Scientist: A phenylalanine on one of the target's helices sits among other aromatic side chains, and our minibinder lies across it. The target is an FeS cluster biogenesis domain-containing protein from Listeria.

Its sequence, possibly a single domain, is: MYIRFTESAKNRLQALRSNLAGQLHLYYDTEGCSCENSGIFTLRLVEAKTAEDNEIDSNIGPVLIKRWTEIFLEEALIIDYDDTAKTMILKSDGQYYNRNLLLVTDKDEVISCPIS

The starting binder is: SKMKEKLKEVFEKFKEKGIPEILKKNGLKKSFKKIKKAMPILIKALEDGDDEEVIDEFVEVFGDDSKDVAKELIEILKN

Predicted starting complex, target first:
């Protein structure tokens, strides 16, 4: 499994993180904790890899993932940035997983870059 | 939470039984939306649900061409 961050996505991610510490985790968020849920992927900043994590190779280093969520994903992934919509995108060559890929903290706080 | 731990255990069983590889081999991972819809159907099969119900629901998600794949998945999940 591999993630390619586009140049615009790298720039946006750096602006959002600024000086925040942590490792990127591609996280499947299961809202409501239901077996029939419709979860979404987000990016999270986490302190450390756990025993439940695998590493996904990327052009900016390893990205963590929970092994049990890999069933949802294709092998070749792209994280892109839509400068018009001001949103990051998780996709592959043939589909979009999330057109509004958020960066969140380990406390589930959305990191939004203030316009300054 | 206990709900997240149950989901994790279920997906670990799917991995152990080779379910992800079968989905990939048959081109069924090309739609994230459909894979999400399929998860409760596969859980029903794992929990000894009615074969005809599982097949019908799976075919509704992936189309008639997926019937043989549904039967294969049921055999794997129930044995």
């Amino acid at each position: 499994m591999y993630i390619r961050f586009t140049e615009s996505a790298k720039n946006r991610l750096q602006a959002l993180r600024s000086n925040l510490a942590g490792q990127l985790h591609l996280y499947y968020d299961t809202e409501g904790c239901s077996c029939e849920n419709s979860g979404i992927f987000t990016l999270r900043l986490v302190e450390a890899k756990t025993a439940e994590d695998n590493e996904i190779d990327s052009n900016i280093g390893p990205v963590l993932i929970k092994r049990w969520t890999e069933i949802f994903l294709e092998e070749a992934l792209i994280i892109d940035y839509d400068d018009t919509a001001k949103t990051m995108i998780l996709k592959s060559d043939g589909q979009y997983y999330n057109r509004n890929l958020l960066l969140v903290t380990d406390k589930d706080e959305v990191i939004s870059c203030p316009i300054s | 939470s206990k709900m997240k731990e149950k989901l994790k255990e279920v997906f670990e069983k799917f991995k152990e039984k080779g379910i992800p590889e079968i989905l990939k081999k048959n081109g069924l991972k090309k739609s994230f939306k459909k894979i999400k819809k399929a998860m409760p159907i596969l859980i029903k099969a794992l929990e000894d649900g009615d074969d005809e119900e599982v097949i019908d629901e799976f075919v509704e998600v992936f189309g008639d061409d997926s019937k043989d794949v549904a039967k294969e998945l049921i055999e794997i999940l129930k044995n």

Colleague: That phenylalanine is the target's F72, with W68 and I71 nearby and Y28, F41 and Y97 on strands. The structures and binding outcomes here are all computational predictions, not experimental measurements.

Scientist: The first candidate is P20L/P40N. Binder P20, in helix 2, rests on the target's I71, and P40, in helix 3, on its E36. What happens?

Colleague: It ranks far lower. L20 still meets I71 and N40 reaches the target's E36 and N37, but binder K24 loses its salt bridge to target E75. Proline restricts the backbone, so either replacement could alter the helices' shape.

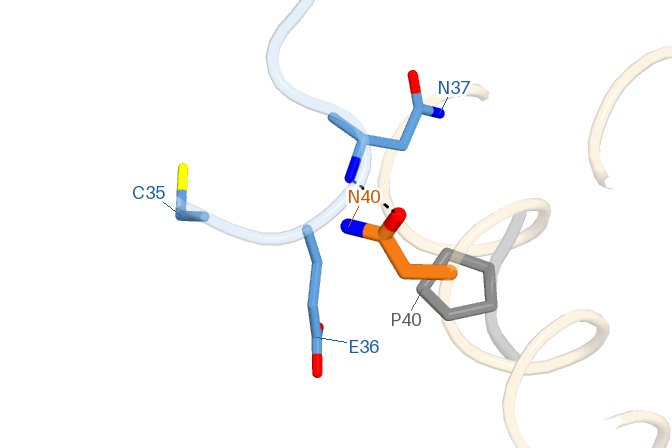
P40N beside the target's C35, E36 and N37, with the old side chain gray, the new one orange and target residues blue. Only one of the repeated predictions is pictured each time, with dashes for its possible hydrogen bonds; the description keeps to bonds found in a majority of the models.

Scientist: What about S31N? That binder loop serine only grazes the target's Q95.

Colleague: The ranking is essentially unchanged, so the starting design stays. Asparagine also just brushes Q95, which suggests that neither small polar side chain contributes much.

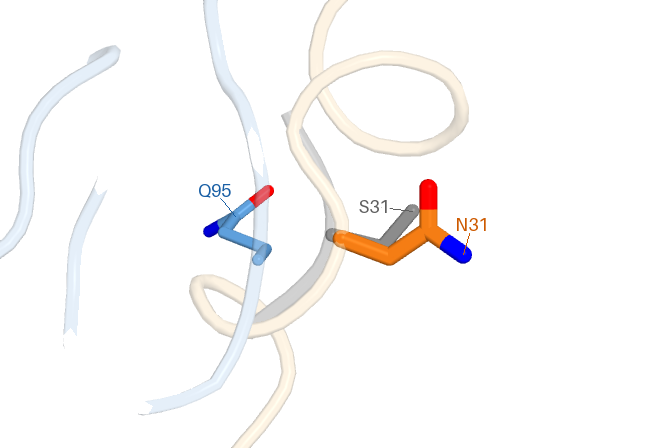
S31N next to the target's Q95.

Scientist: In K36Q/P40N, the proline by target E36 changes along with binder K36, which lies against target F72 and hydrogen-bonds to the backbone of target G39.

Colleague: That is disfavored by the calculation. Q36 keeps both contacts and adds a hydrogen bond to target Y28, while N40 bonds to E36's backbone. However, binder L23 leaves target I71 and the K24 salt bridge goes, perhaps outweighing the new bonds.

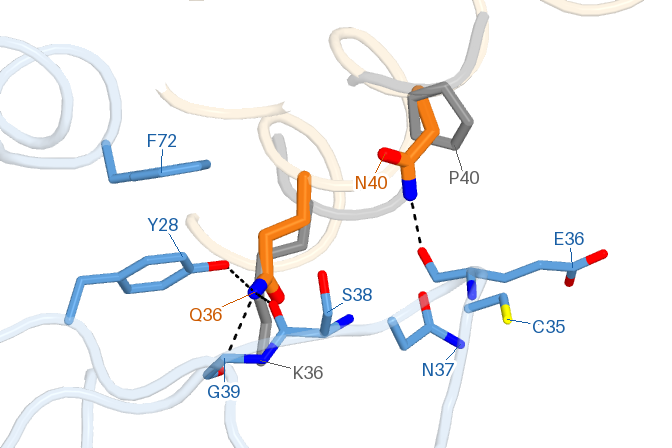
K36Q/P40N among target residues including Y28, E36, G39 and F72.

Scientist: And M3F/L23Y? Binder M3 skims the target's S34 and C35, while L23 sits against its I71.

Colleague: Computed binding goes down sharply. F3 finds target N37 and Y23 stays on I71, but binder F11 loses target F72 and P20 loses I71. The bulkier rings may displace their neighbors, though I can't single out either mutation.

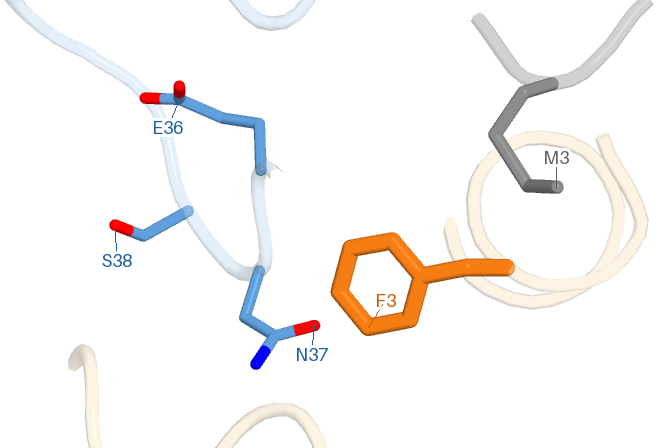
M3F near the target's E36, N37 and S38, with the old binder laid onto the new pose.

Scientist: What does P40N do alone, replacing the proline that touches target E36?

Colleague: It ranks much worse. Asparagine hardly reaches the target's E36 and N37, and binder K29 loses a hydrogen bond to the backbone of target E70. Proline's compact, rigid ring may suit this spot beside a target loop. The earlier pair fares less badly, so K36Q may offset some of the cost.

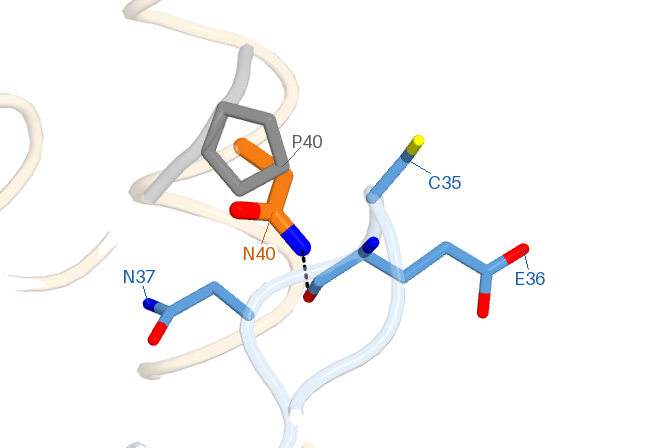
P40N by the target's C35, E36 and N37.

Scientist: Next is M39V. This methionine in binder helix 3 spans the target's I71 and F72.

Colleague: It is expected to reduce affinity greatly. Valine touches the target's F72 and N37 but no longer I71. A short, branched side chain probably can't cover both hydrophobic residues as flexible methionine does.

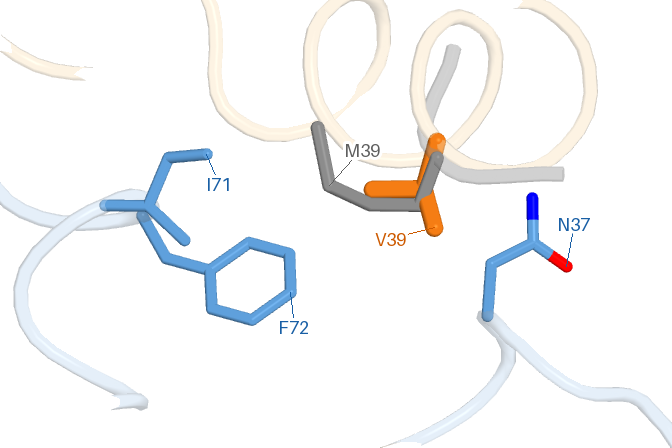
M39V with the target's N37, I71 and F72.

Scientist: How about I35A/P40L? Binder I35 leans on target F72, and P40 on target E36.

Colleague: The calculation strongly disfavors it. Alanine has no consistent target contact, and L40 merely grazes target S38. Binder L23 and K29 also stop resting on target I71. Uncovering part of F72 plausibly hurts, but the proline is gone too, so the causes are entangled.

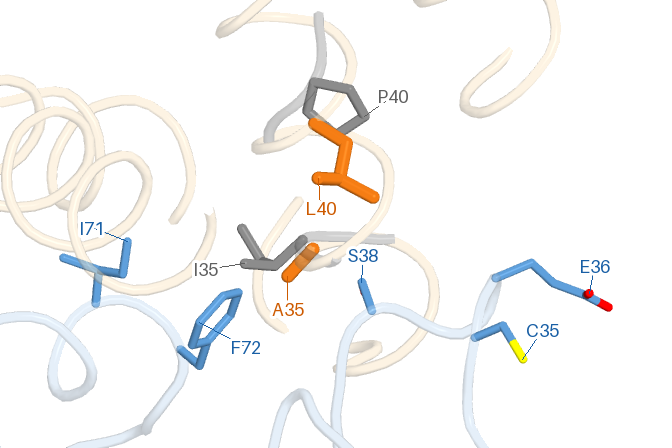
I35A/P40L near target residues including E36, S38 and F72.

Scientist: F32I/I35Y changes that same isoleucine on target F72, plus binder F32. Its ring nestles among the target's Y28, F41, F72 and Y97, and its backbone hydrogen-bonds to target Q95.

Colleague: This candidate ranks far lower. Its position on the target is too uncertain to describe contacts. Removing a ring from the aromatic pocket while adding one next door might spoil the fit, but that is conjecture.

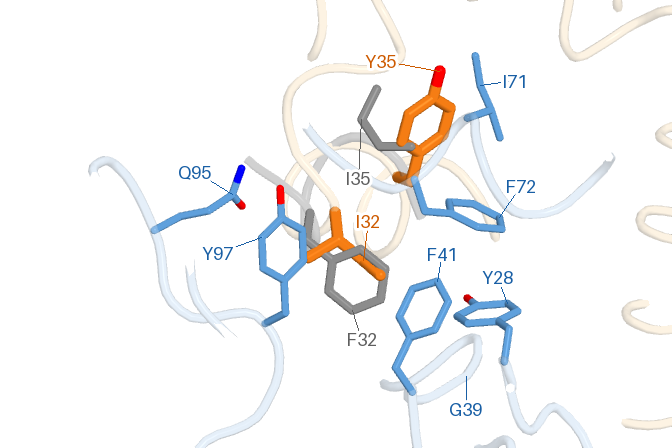
F32I/I35Y with target residues including Y28, F41, F72 and Y97.

Scientist: F14Y adds a hydroxyl to a binder helix 1 ring that touches target I71. How does it fare?

Colleague: Computed binding falls a long way. Y14 keeps no stable target contact, and binder F11 and P20 lose the target's F72 and I71, respectively. Phenylalanine's exact shape and nonpolar character may help seat the binder's helices.

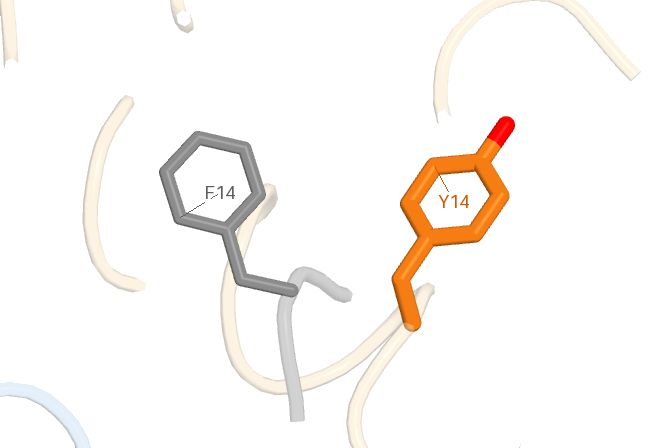
F14Y, with the old binder laid onto the new pose and no target residue close enough to draw.

Scientist: K4E/K15D reverses two charges on binder helix 1. K4 hydrogen-bonds to target Y27, and K15 just brushes the target's R67 and E70.

Colleague: The pair is expected to enhance affinity and becomes the running best. E4 keeps the Y27 bond and now lies against target W68, while D15 only skims R67. The added contact could help, as could negative charge near that arginine, but neither mutation is isolated.

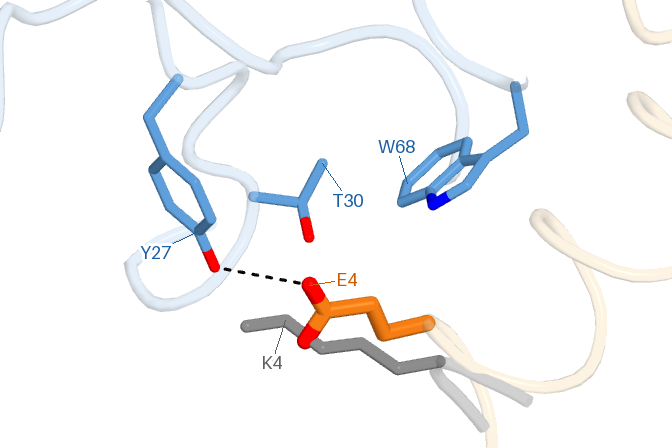
K4E beside the target's Y27, T30 and W68.

Scientist: On that background, binder P40 only grazes target E36. What does P40N do here?

Colleague: It ranks below the running best. N40 contacts target N37 and hydrogen-bonds to its backbone, yet binder F14 and L23 both come off target I71. This suggests proline matters more for the binder's shape than for its own contact.

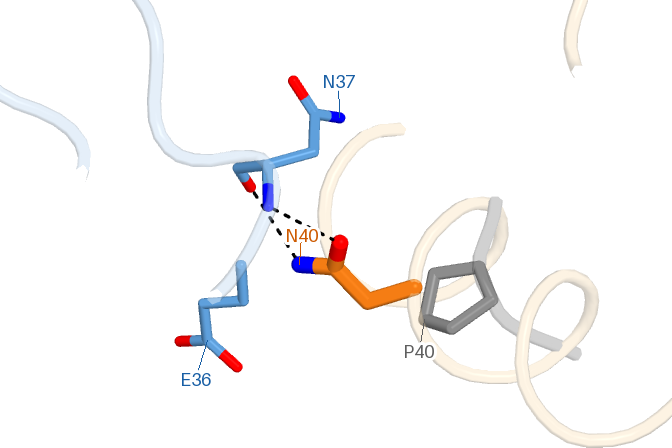
P40N with the target's E36 and N37.

Scientist: Then L7V, where the binder's leucine makes only glancing contact with target W68?

Colleague: It is heavily disfavored by the calculation. Valine's contact is similarly faint, and binder E4 loses its bond to target Y27. The contacts explain little of so large a drop, though valine's weaker preference for helices may contribute.

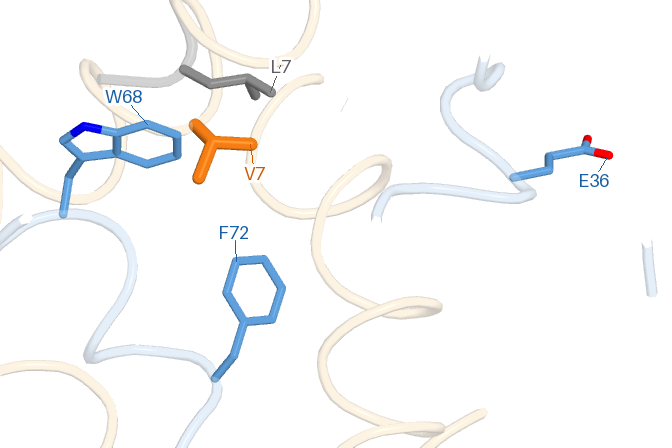
L7V near the target's E36, W68 and F72.

Scientist: L23M swaps the binder leucine on target I71 for another hydrophobic residue. What follows?

Colleague: Computed binding goes down. Methionine still touches I71, but binder F14 no longer does. Together with the L23Y candidate, this hints that leucine's shape lets neighboring side chains share I71.

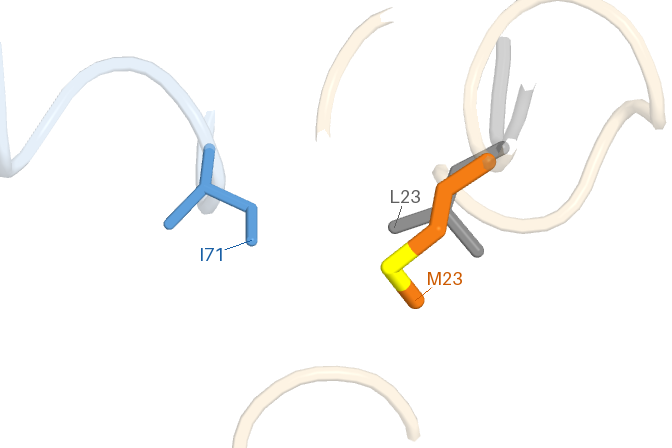
L23M against the target's I71.

Scientist: Consider F11V/F32Y. Binder F11 covers the target's W68 and F72, and F32 occupies the pocket of Y28, F41, F72 and Y97.

Colleague: It ranks much worse. V11 touches the target's W68 and I71 but not F72, while Y32 loses Y28 and keeps its other contacts. Either less coverage from valine or an awkward hydroxyl in the pocket could be responsible.

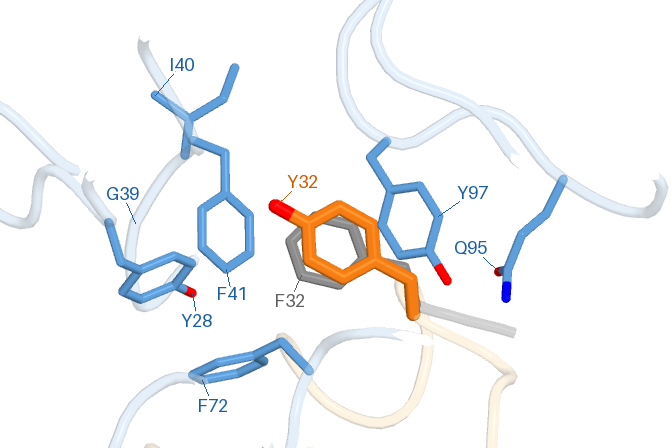
F32Y among target residues including Y28, F41, F72 and Y97.

Scientist: What about I35L, which moves the branch point of a binder side chain resting on target F72?

Colleague: It ranks higher, and joins K4E/K15D in the running best. Leucine stays on F72, while binder E4 gains contact with the target's Y28 and T30, and L7 with its W68. There are losses too: E4's bond to target Y27, binder K8's salt bridge to target E52, and binder F11's contact with F72. Leucine may suit the helix better and let helix 1 settle differently.

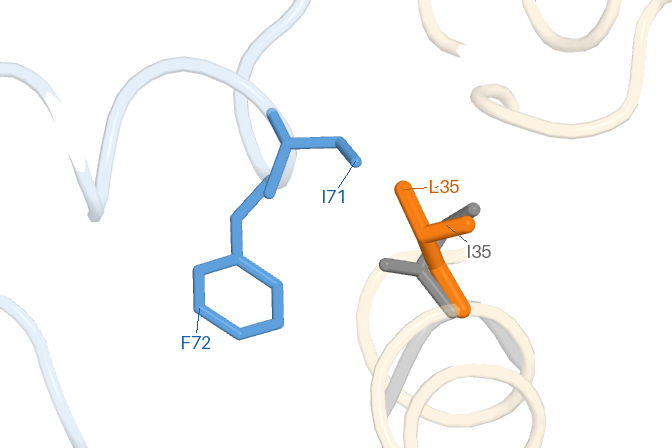
I35L beside the target's I71 and F72.

Scientist: Now E4Q/K29N. Binder E4 hydrogen-bonds to target Y28 and touches Y28, T30 and W68. Binder K29 bonds to the backbone of the target's I71 and L73, and through its own backbone to Q95.

Colleague: The predicted loss of affinity is large. Q4 bonds to the target's Y27, Y28 and T30, but N29 loses all of lysine's hydrogen bonds and scarcely reaches the target's I71 and E74. Asparagine is probably too short to reach the carbonyls at the target helix's end, although losing E4's charge may also count.

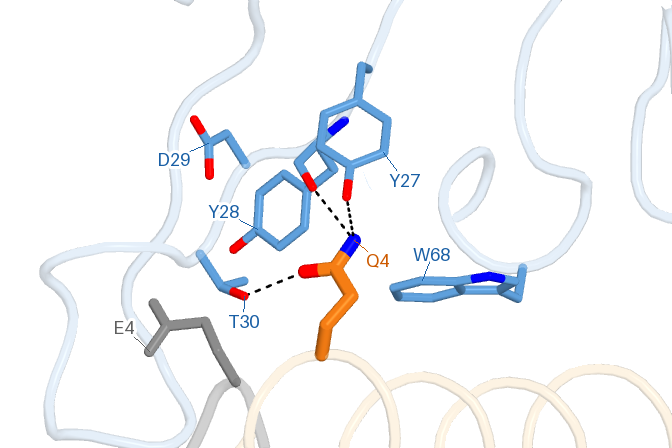
E4Q near target residues including Y27, Y28, T30 and W68, with the old binder laid onto the new pose.

Scientist: And F32I/L35V, changing the binder's ring in the aromatic pocket and its leucine on target F72?

Colleague: That ranks far below the running best. I32 retains the target's F41, F72, Y97 and Q95 but misses Y28, and V35 still meets F72. Binder E4 and L7 lose contacts as well. The two smaller side chains likely fill the space less completely.

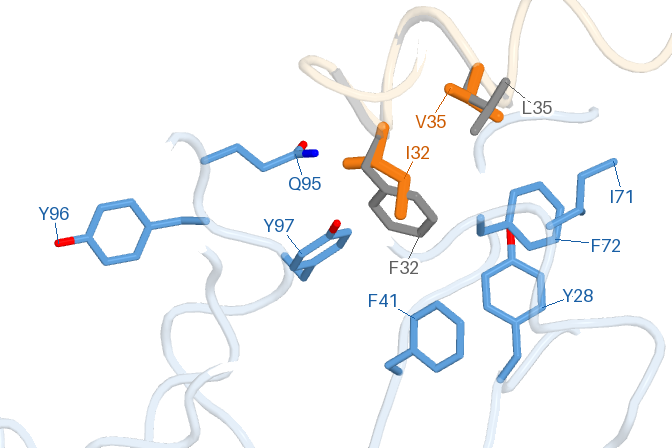
F32I/L35V with target residues including Y28, F41, F72 and Y97.

Scientist: Binder F14 now only brushes target I71. What does F14I do?

Colleague: It is expected to reduce affinity markedly. Isoleucine likewise just grazes I71, while binder E4 stops lying against the target's Y28 and T30, and L7 leaves its F72. As with tyrosine, the effects spread, suggesting that phenylalanine supports the binder's own packing.

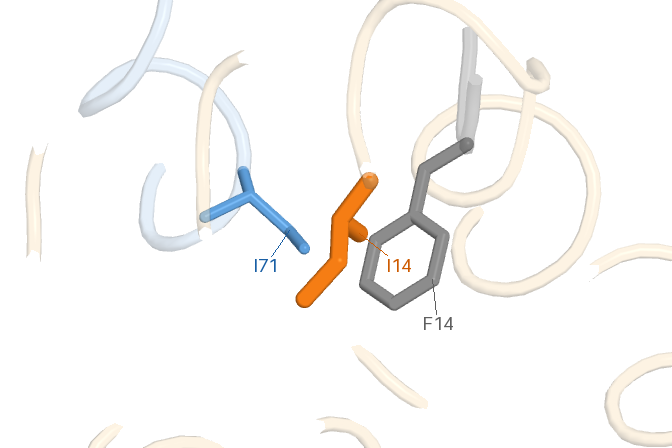
F14I near the target's I71.

Scientist: Which design comes out best overall?

Colleague: The one carrying K4E/K15D/I35L, which ranks above the start and has a confidently predicted interface.

Its sequence is: SKMEEKLKEVFEKFDEKGIPEILKKNGLKKSFKKLKKAMPILIKALEDGDDEEVIDEFVEVFGDDSKDVAKELIEILKN

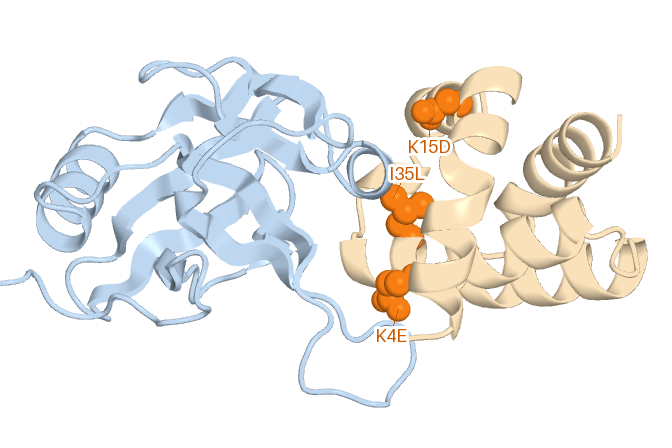
The final complex, with the target pale blue, the binder pale orange and side chains that differ from the start as orange spheres.

Scientist: So what does this target want from a binder?

Colleague: The predictions favor close hydrophobic coverage of the target's W68, I71 and F72. On the binder, that means L7 and F11 over W68, P20 and L23 on I71, leucine at 35 on F72, and long M39 spanning I71 and F72. Binder F32 fills the aromatic pocket, and K29 reaches the target's backbone, though their mutations appear only in pairs. Acidic residues at binder positions 4 and 15 are favored together, and position 31 tolerates serine or asparagine.

The predictions argue against shortening the hydrophobic side chains, introducing tyrosine among them, or replacing binder F14 and P40, despite their slight contact with the target. They also discourage adding hydrogen bonds at the expense of the packing around the target's I71 and F72.